# Side-chain replacements in a minibinder against an Actinomadura SCP2 domain-containing protein

A surface rich in methionine poses a packing problem, because its flexible, nonpolar side chains offer little fixed shape to match. The site on this SCP2 domain-containing protein from Actinomadura was such a surface, with serines, backbone polar groups and charged residues nearby.

Target sequence: MTEIAIDLNDTAAVNALFDEIASPAELRGILDAPGADEGTINGFVGVIGAERLLDRVFDLMAGHFVAARAGNESGVVQWNVRVDGTEHVYHVVVENGTATRHSGPADKPRVTLTLTAADLLRLCAGKLSGVQAVMSGKIKLAGDMMWGAKLPGWFNI

Starting minibinder, 89 residues: DSDEFVSAYERAVDELDEILEEVEEKDEEKPDDDFEVVPRNVEEFKKQLEEKFEEAQRTRDRVSEEEFLEALEDLLEFLEELREFVREN

Folding the sequences together gives this model.
Amino acid sequence: MTEIAIDLNDTAAVNALFDEIASPAELRGILDAPGADEGTINGFVGVIGAERLLDRVFDLMAGHFVAARAGNESGVVQWNVRVDGTEHVYHVVVENGTATRHSGPADKPRVTLTLTAADLLRLCAGKLSGVQAVMSGKIKLAGDMMWGAKLPGWFNI
Amino acid sequence: DSDEFVSAYERAVDELDEILEEVEEKDEEKPDDDFEVVPRNVEEFKKQLEEKFEEAQRTRDRVSEEEFLEALEDLLEFLEELREFVREN
């Protein structure tokens, strides 16, 4: 069993850790590493690069969608992710028992979520409750809140 | 059944009002707590619930009522999680 350690001064090691992320469990392992505070997580994102990291995260999110849980629900979720004061925009289309991710803003998102990259990682790793985060203002939600409240149940995290 | 529909709505509103009361009591005791539920987010949820109820009531068709009731079931699970969050913080 390999212990996970994040050394921001060793960029080759950081990139190797990132290359191993293929599931929420592996992401959770990185977030559980000793010393993985907010600054360390932000530094990890900085070494990898926002686009490379977020492309992987949204691929994982779409890949862990559970069609049976969503039934015939449909809608578009826009994600505004802040990385060091820069906003990166993605959207996820839920339709016909699938979830597909796309870069850029959606034309008519049913909900829009605004959050930091660190909080996005925590959400996808099951270390942050979406309900609690939205209601406490940690994650900004605009749009159909009742539909948005169903989202976490559709993903196997 | 419109009686079931109205009863489900009234229960959800009662739950939201109870949550708001609990939040206001904690705010008076701990006014600077950064991890507490923001009352205006609960109020917005309540407003959206009312809007969906009024639209379903205006249309008065079975499909609209069933969709509303299904949304309420998910909402009740959400409210239980929110209430636990309020009690723990």
């Amino acid at each position: 069993m390999t212990e996970i350690a994040i050394d921001l001064n060793d960029t080759a090691a950081v990139n190797a850790l990132f290359d191993e992320i293929a599931s929420p469990a592996e992401l959770r392992g990185i977030l559980d590493a000793p010393g993985a505070d907010e600054g360390t997580i932000n530094g990890f994102v900085g070494v990898i690069g926002a686009e490379r990291l977020l492309d992987r995260v949204f691929d994982l999110m779409a890949g862990h969608f559970v069609a049976a849980r969503a039934g015939n629900e449909s809608g578009v979720v826009q994600w505004n992710v802040r990385v060091d004061g820069t906003e990166h925009v993605y959207h996820v289309v839920v339709e016909n028992g699938t979830a597909t991710r796309h870069s850029g803003p959606a034309d008519k998102p049913r909900v829009t979520l605004t959050l930091t990259a660190a909080d996005l990682l925590r959400l996808c790793a099951g270390k942050l409750s979406g309900v609690q985060a939205v209601m406490s203002g940690k994650i900004k939600l605009a749009g159909d809140m009742m539909w948005g409240a169903k989202l976490p149940g559709w993903f196997n995290i | 059944d419109s009686d079931e529909f109205v009863s489900a709505y009234e229960r959800a509103v009662d739950e939201l009002d109870e949550i708001l009361e609990e939040v206001e009591e904690k705010d008076e005791e701990k006014p600077d707590d950064d991890f507490e539920v923001v009352p205006r987010n609960v109020e917005e949820f309540k407003k959206q619930l009312e809007e969906k109820f009024e639209e379903a009531q205006r249309t008065r068709d079975r499909v609209s009522e069933e969709e509303f009731l299904e949304a309420l079931e998910d909402l009740l699970e959400f409210l239980e999680e929110l209430r636990e969050f309020v009690r723990e913080n």

All structures were modelled, and all effects on binding were predicted from them rather than measured.

Initially, binder helix 2 lay against target M135, M145 and M146, while helix 3 shared that surface and reached target S129, V131, Q132 and K150. Each variant was built on the running best, and its replacements were carried forward only if predicted binding improved.

## Variant 1: F45->R + Q48->F + F78->V

F45->R + Q48->F + F78->V was predicted to weaken binding greatly. Binder F45 had rested on target M135, M145, M146 and A149, and binder Q48 had hydrogen-bonded to the backbone of target G143 and M145. The variant could not be placed reliably, so a buried charge and lost hydrogen bonds were only plausible causes.

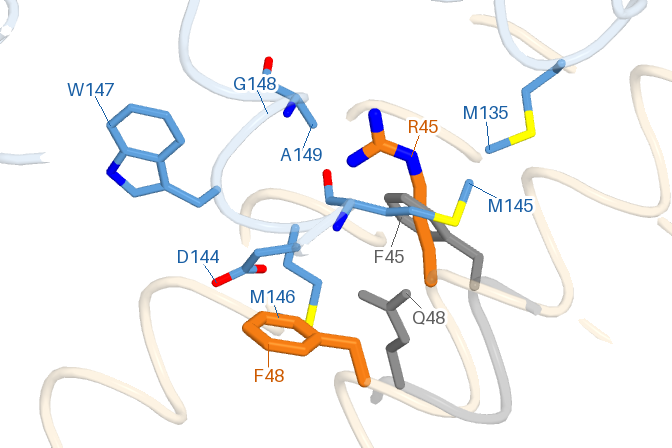
F45->R + Q48->F laid onto the earlier pose near target M135, M145 and M146, with old side chains gray, new ones orange and target residues blue. These views use one predicted model apiece and draw its polar contacts as dashes; a bond that most other predictions lack is treated as absent in the text.

## Variant 2: E67->K + F78->V + L82->I

Against the target, the E67->K + F78->V + L82->I variant was predicted to outperform the starting design, and it became the running best. Binder V78 kept target V131 and A149 but released M135, while binder I82 touched both V131 and M135. Binder E81 gained a backbone hydrogen bond to target Q132, although binder V37 and V38 lost contacts. Since binder K67 made no lasting contact, the gain probably came from repacking around target V131.

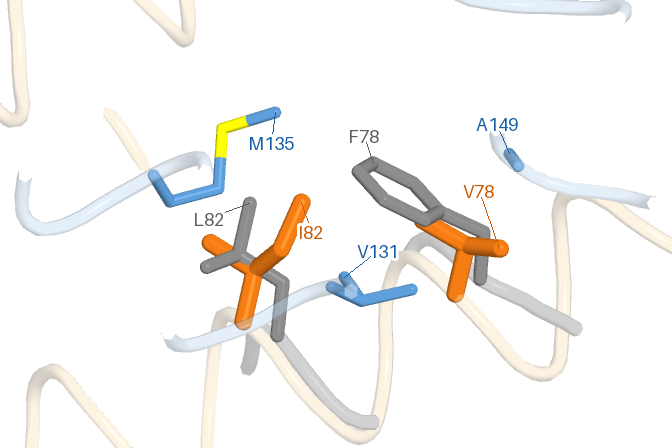
F78->V + L82->I beside target V131, M135 and A149.

## Variant 3: N41->W + L49->V + V78->Y + E84->Q

Carrying N41->W + L49->V + V78->Y + E84->Q, the binder formed a weaker predicted interaction than the running best. Binder N41 had hydrogen-bonded to the backbone of target V134 and M135, whereas tryptophan leaned on target M145 instead. Binder positions 49 and 78 kept their partners, but binder E81 lost its bonds to target S129 and Q132. These polar losses may have outweighed a new salt bridge from binder D74 to target K150.

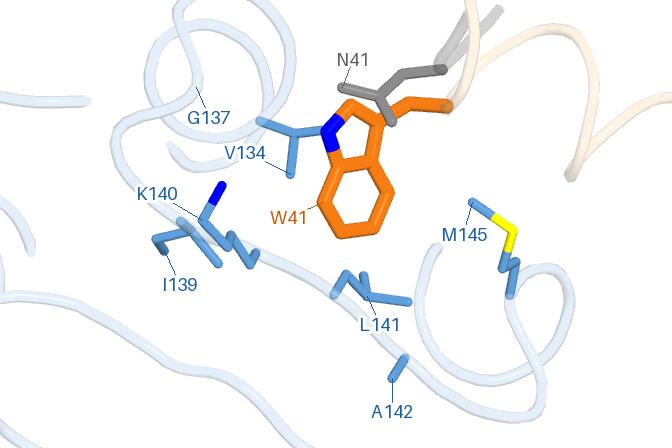
N41->W near target V134, G137 and M145.

## Variant 4: N41->R + L49->V + A71->I

When N41->R + L49->V + A71->I was introduced, the computed verdict was severe impairment. Binder R41 still touched target M135 but lacked the backbone hydrogen bonds of asparagine, while binder V49 and I71 both met target M146. Arginine was probably too long to replace the short amide, although its effect was not isolated.

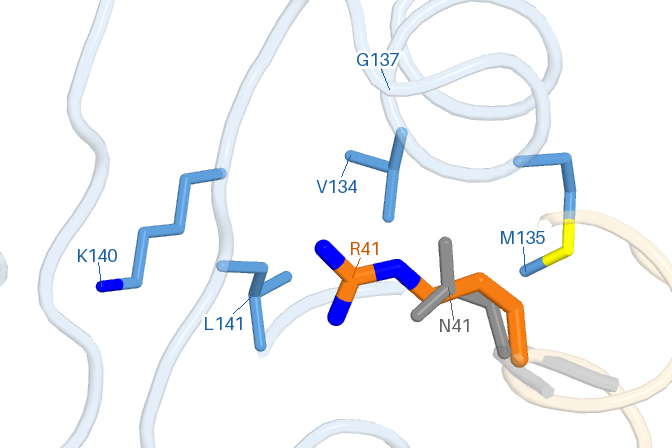
N41->R beside target V134, M135 and G137.

## Variant 5: N41->G + E81->L + I82->R + E84->Y

N41->G + E81->L + I82->R + E84->Y sharply weakened predicted binding, and no dependable complex emerged. The replacements removed the binder side chains that had hydrogen-bonded to target V134, M135 and S129, and put a charge where binder I82 had met target V131 and M135. Any of these changes could have contributed.

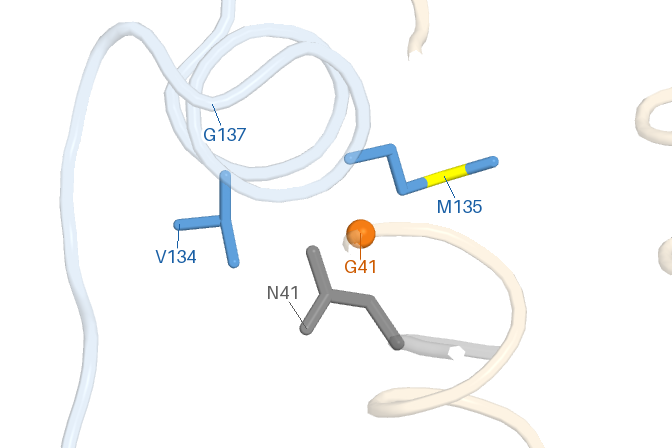
N41->G with target V134, M135 and G137.

## Variant 6: F45->L + R60->G

The F45->L + R60->G variant performed far better than the running best in the predictions and succeeded it. Binder F45 had contacted target M145 and M146, whereas leucine contacted only M145. Binder V37 and V38 regained target M135, although backbone bonds to target M135 and Q132 lapsed. The smaller aliphatic side chain may have let helix 2 settle more favorably. Binder loop position 60 had no stable contact before or after, but an indirect contribution from glycine remained possible.

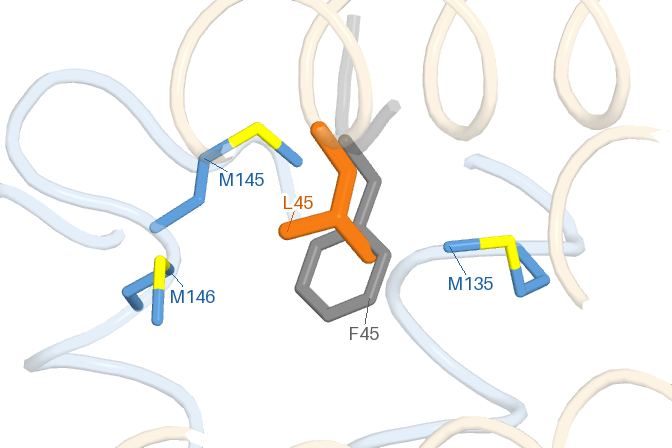
F45->L among target M135, M145 and M146.

## Variant 7: L49->I + L72->F

With L49->I + L72->F, the modelled interaction was weaker than that of the running best. Binder I49 retained target M146, while F72 lost the glancing contact that leucine had made there. Binder V37, V38 and F85 all disengaged from target M135. Poorer coverage of this methionine may have mattered more than the restored hydrogen bond from binder N41 to its backbone.

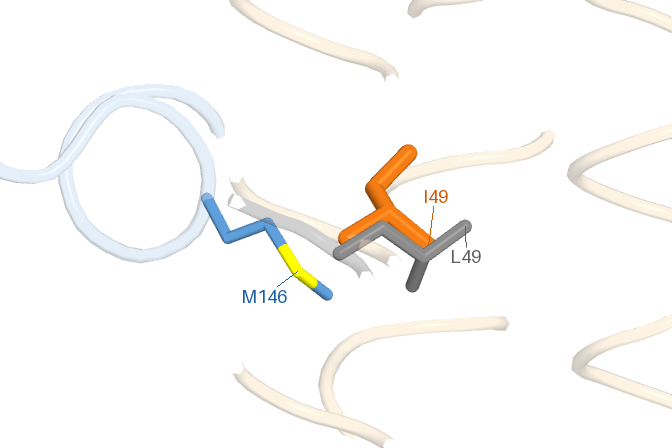
L49->I beside target M146.

## Variant 8: L49->I + L75->V

On introducing L49->I + L75->V, the predicted verdict was essentially no change, and neither was kept. Both binder positions still lay against target M146, suggesting some tolerance among aliphatic side chains. New packing of binder D74 on target A149 and binder I82 on target V131 may have offset contacts lost by binder V37 and V38.

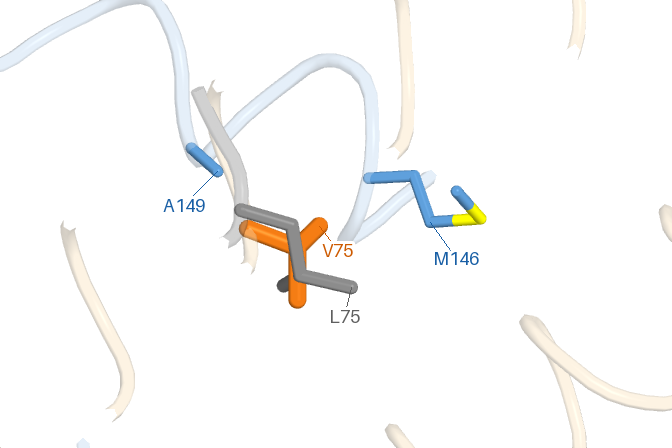
L75->V near target M146 and A149.

## Variant 9: L72->Y + E81->K + F85->W

L72->Y + E81->K + F85->W was computed to weaken binding substantially. Binder E81 had hydrogen-bonded to target S129 and rested on V131, but lysine, whose side chain cannot accept such a bond, only brushed target Q132. Binder W85 kept target Q132 and S136 yet lost M135, and binder Y72 made no consistent contact. Both polar and packing losses probably contributed.

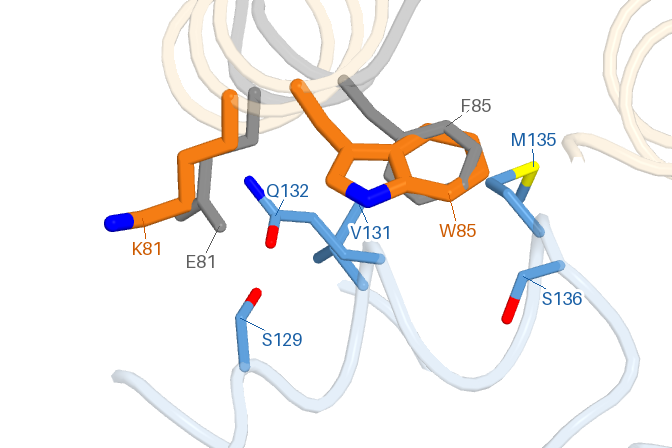
F85->W + E81->K with target S129, Q132, M135 and S136.

## Variant 10: V38->F + V42->I + L45->W + F85->Q

Against the target, V38->F + V42->I + L45->W + F85->Q was predicted to fare far worse than the running best. Enlarging binder positions 38, 42 and 45 may have crowded target M135 and M145, while glutamine removed the ring that had covered target Q132, M135 and S136. Without a trustworthy bound arrangement, this reading remained tentative.

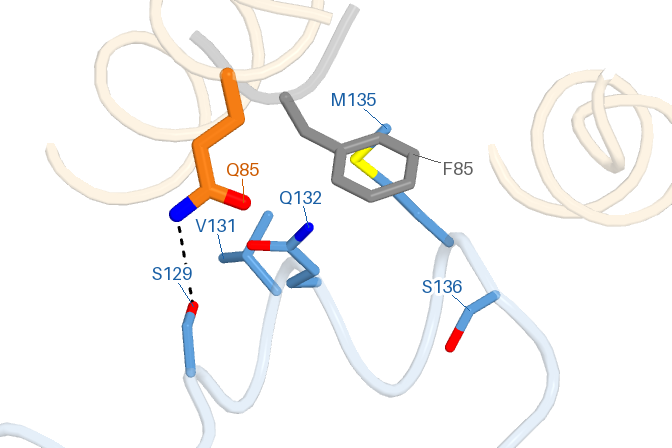
F85->Q with target Q132, M135 and S136.

## Variant 11: N41->D + L72->I + F85->H

Bearing N41->D + L72->I + F85->H, the binder was expected to interact more weakly than the running best. Binder D41 lost the bond to the backbone of target V134, consistent with a carboxylate being unable to donate a hydrogen bond despite its similar size. Binder H85 kept target M135 and S136 but not Q132, and binder I72 no longer grazed target M146.

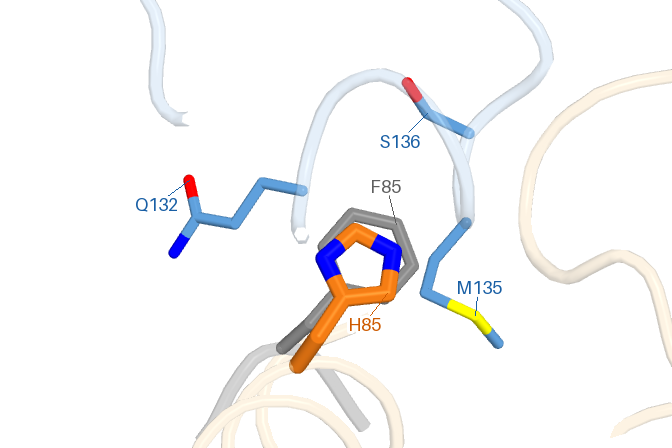
F85->H beside target Q132, M135 and S136.

## Variant 12: V37->L + A71->P + I82->T

Once V37->L + A71->P + I82->T was introduced, the prediction was a large impairment. Binder L37 shifted from target M135 toward S136, and binder V38 and F85 also lost M135. Binder T82 still met that methionine, but with a more polar side chain. Binder P71 touched target K150 and, lacking a backbone NH, may have distorted helix 3.

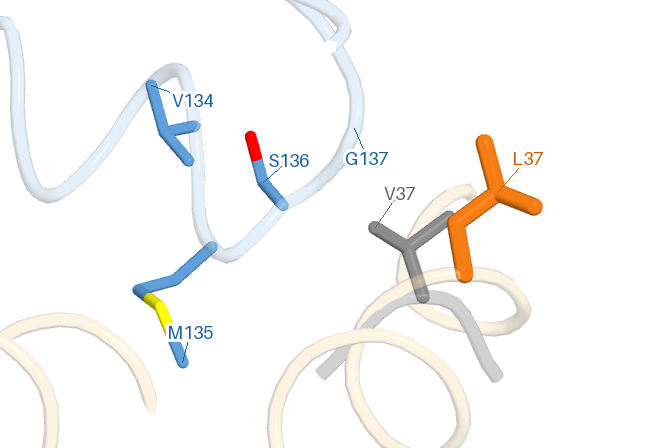
V37->L near target M135, S136 and G137.

## Variant 13: F5->Y + D34->K + P39->R + D74->I

F5->Y + D34->K + P39->R + D74->I improved predicted binding, and all four were carried forward. Binder I74 gave up the salt bridge to target K150 but packed against both A149 and K150, plausibly because alanine and the hydrocarbon stem of lysine suit a nonpolar partner. Binder K34 only skimmed target M135, and binder Y5 and R39 had no persistent contacts. Position 74 was thus the likeliest contributor, though it was not tested alone.

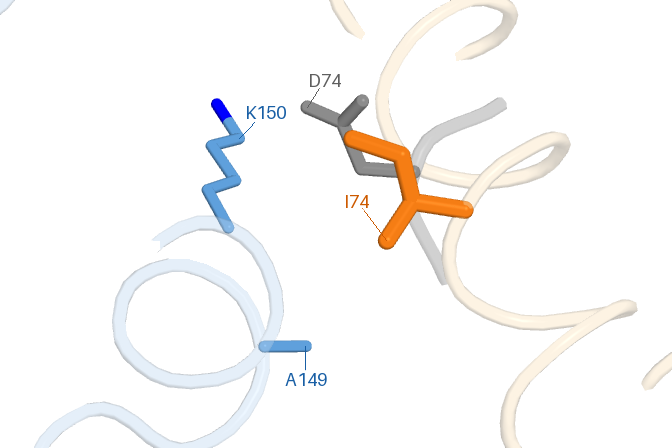
D74->I beside target A149 and K150.

## Variant 14: V38->I + L49->E + K52->V

The V38->I + L49->E + K52->V variant performed far worse than the running best in the modelling. Binder K52 had formed a salt bridge with target D144 and lain along M146, and valine did neither. Binder E49 scarcely reached target M146, whereas binder I38 preserved contact with target M135. Losing the charge pair and placing a carboxylate beside methionine were the probable costs.

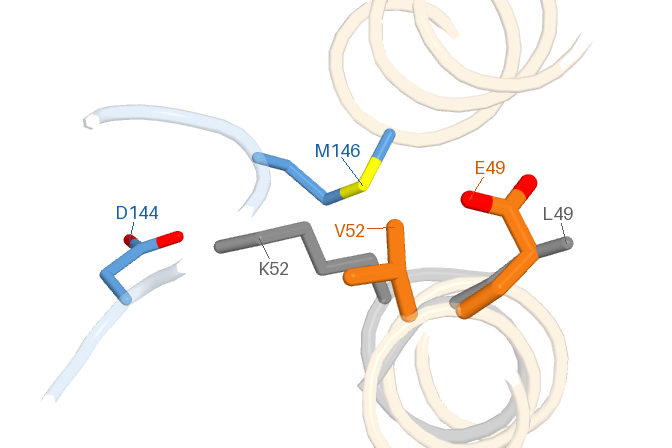
K52->V + L49->E near target D144 and M146.

## Variant 15: D27->L + V37->I

Carrying D27->L + V37->I, the binder roughly matched the predicted interaction of the running best, which was retained. Binder I37 turned marginal contacts with target S136 and G137 into firmer packing, and binder position 27 remained outside the interface. The added contact brought no evident benefit.

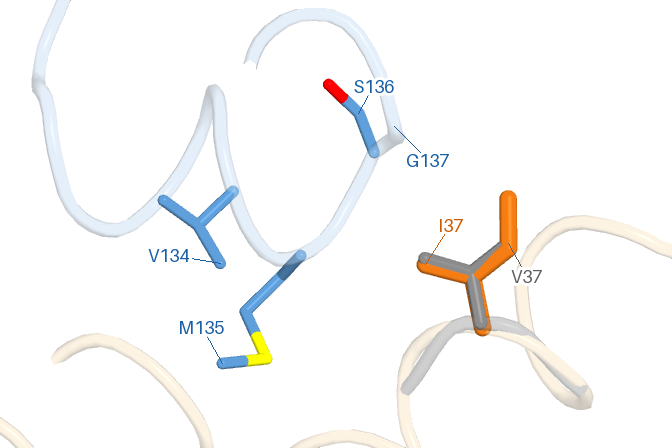
V37->I alongside target V134, M135, S136 and G137.

## Variant 16: V37->Y + V38->S + Q48->T + I74->M

With V37->Y + V38->S + Q48->T + I74->M in place, the computed verdict was major impairment. Binder T48 touched target M146 but lost the backbone bonds to G143 and M145, presumably lacking the reach of glutamine. Binder M74 lost target A149, and binder E81 lost its bond to target S129. New hydrogen bonds from binder S38 to target M135, and packing of binder Y37 against target S136 and G137, apparently did not compensate.

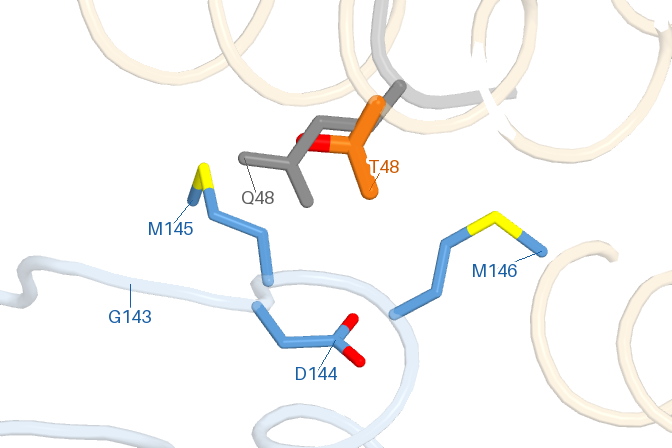
Q48->T with target G143, M145 and M146.

## Variant 17: V38->L + E81->K

V38->L + E81->K was predicted to weaken binding. Binder L38 stayed on target M135, although binder F85 lost it. Binder K81 kept target V131 and gained a backbone bond to Q132, but forfeited the hydrogen bond to S129. As in variant 9, this suggested a preference for an acceptor at position 81.

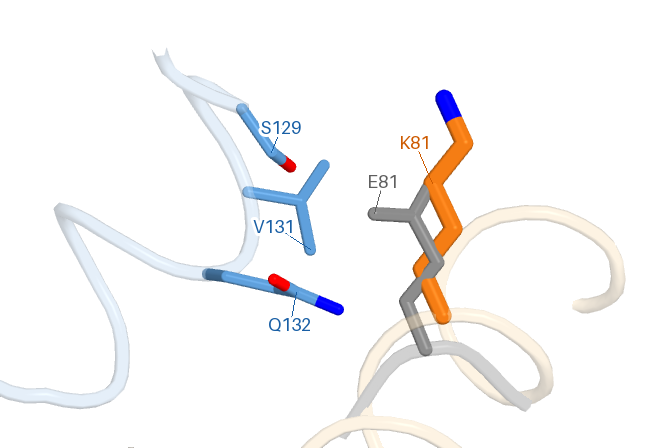
E81->K beside target S129, V131 and Q132.

## The resulting design and the preferences of the site

Variant 13 was the overall best, with far better predicted binding than the start and a confidently modelled interface. It combined F5->Y + D34->K + P39->R + F45->L + R60->G + E67->K + D74->I + F78->V + L82->I.

Final sequence: DSDEYVSAYERAVDELDEILEEVEEKDEEKPDDKFEVVRRNVEELKKQLEEKFEEAQRTGDRVSEEKFLEALEILLEVLEEIREFVREN

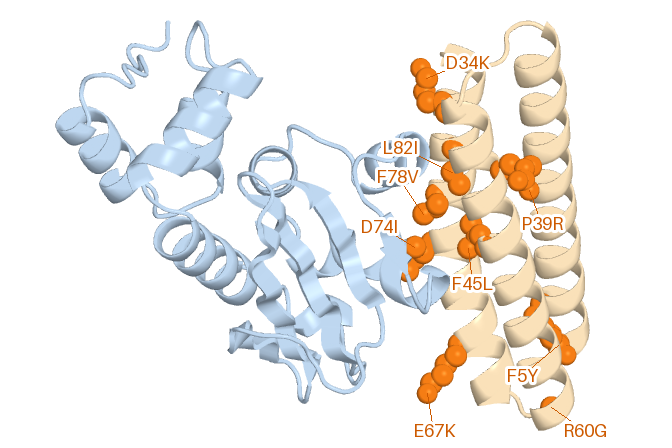
The final complex, with the target pale blue, the binder pale orange and side chains that differ from the start as orange spheres.

Because replacements always came in groups, preferences at single positions remained inferences. The predictions favored moderately sized aliphatic binder residues over the nonpolar patch: V38 and I82 on target M135, L45 on target M145, L49 on target M146, V78 on target V131, and I74 on target A149 and K150. Binder F85 supplied a ring spanning target Q132, M135 and S136.

Around this patch, they favored polar groups of suitable reach: the amides of binder N41 and Q48 for the target backbone at V134, G143 and M145, binder K52 for target D144, and binder E81 for target S129. Changes to avoid, as far as the predictions showed, were replacing those polar residues, adding charge at binder positions 45, 49 or 82, placing large aromatics at 45 or 78, and putting proline within helix 3.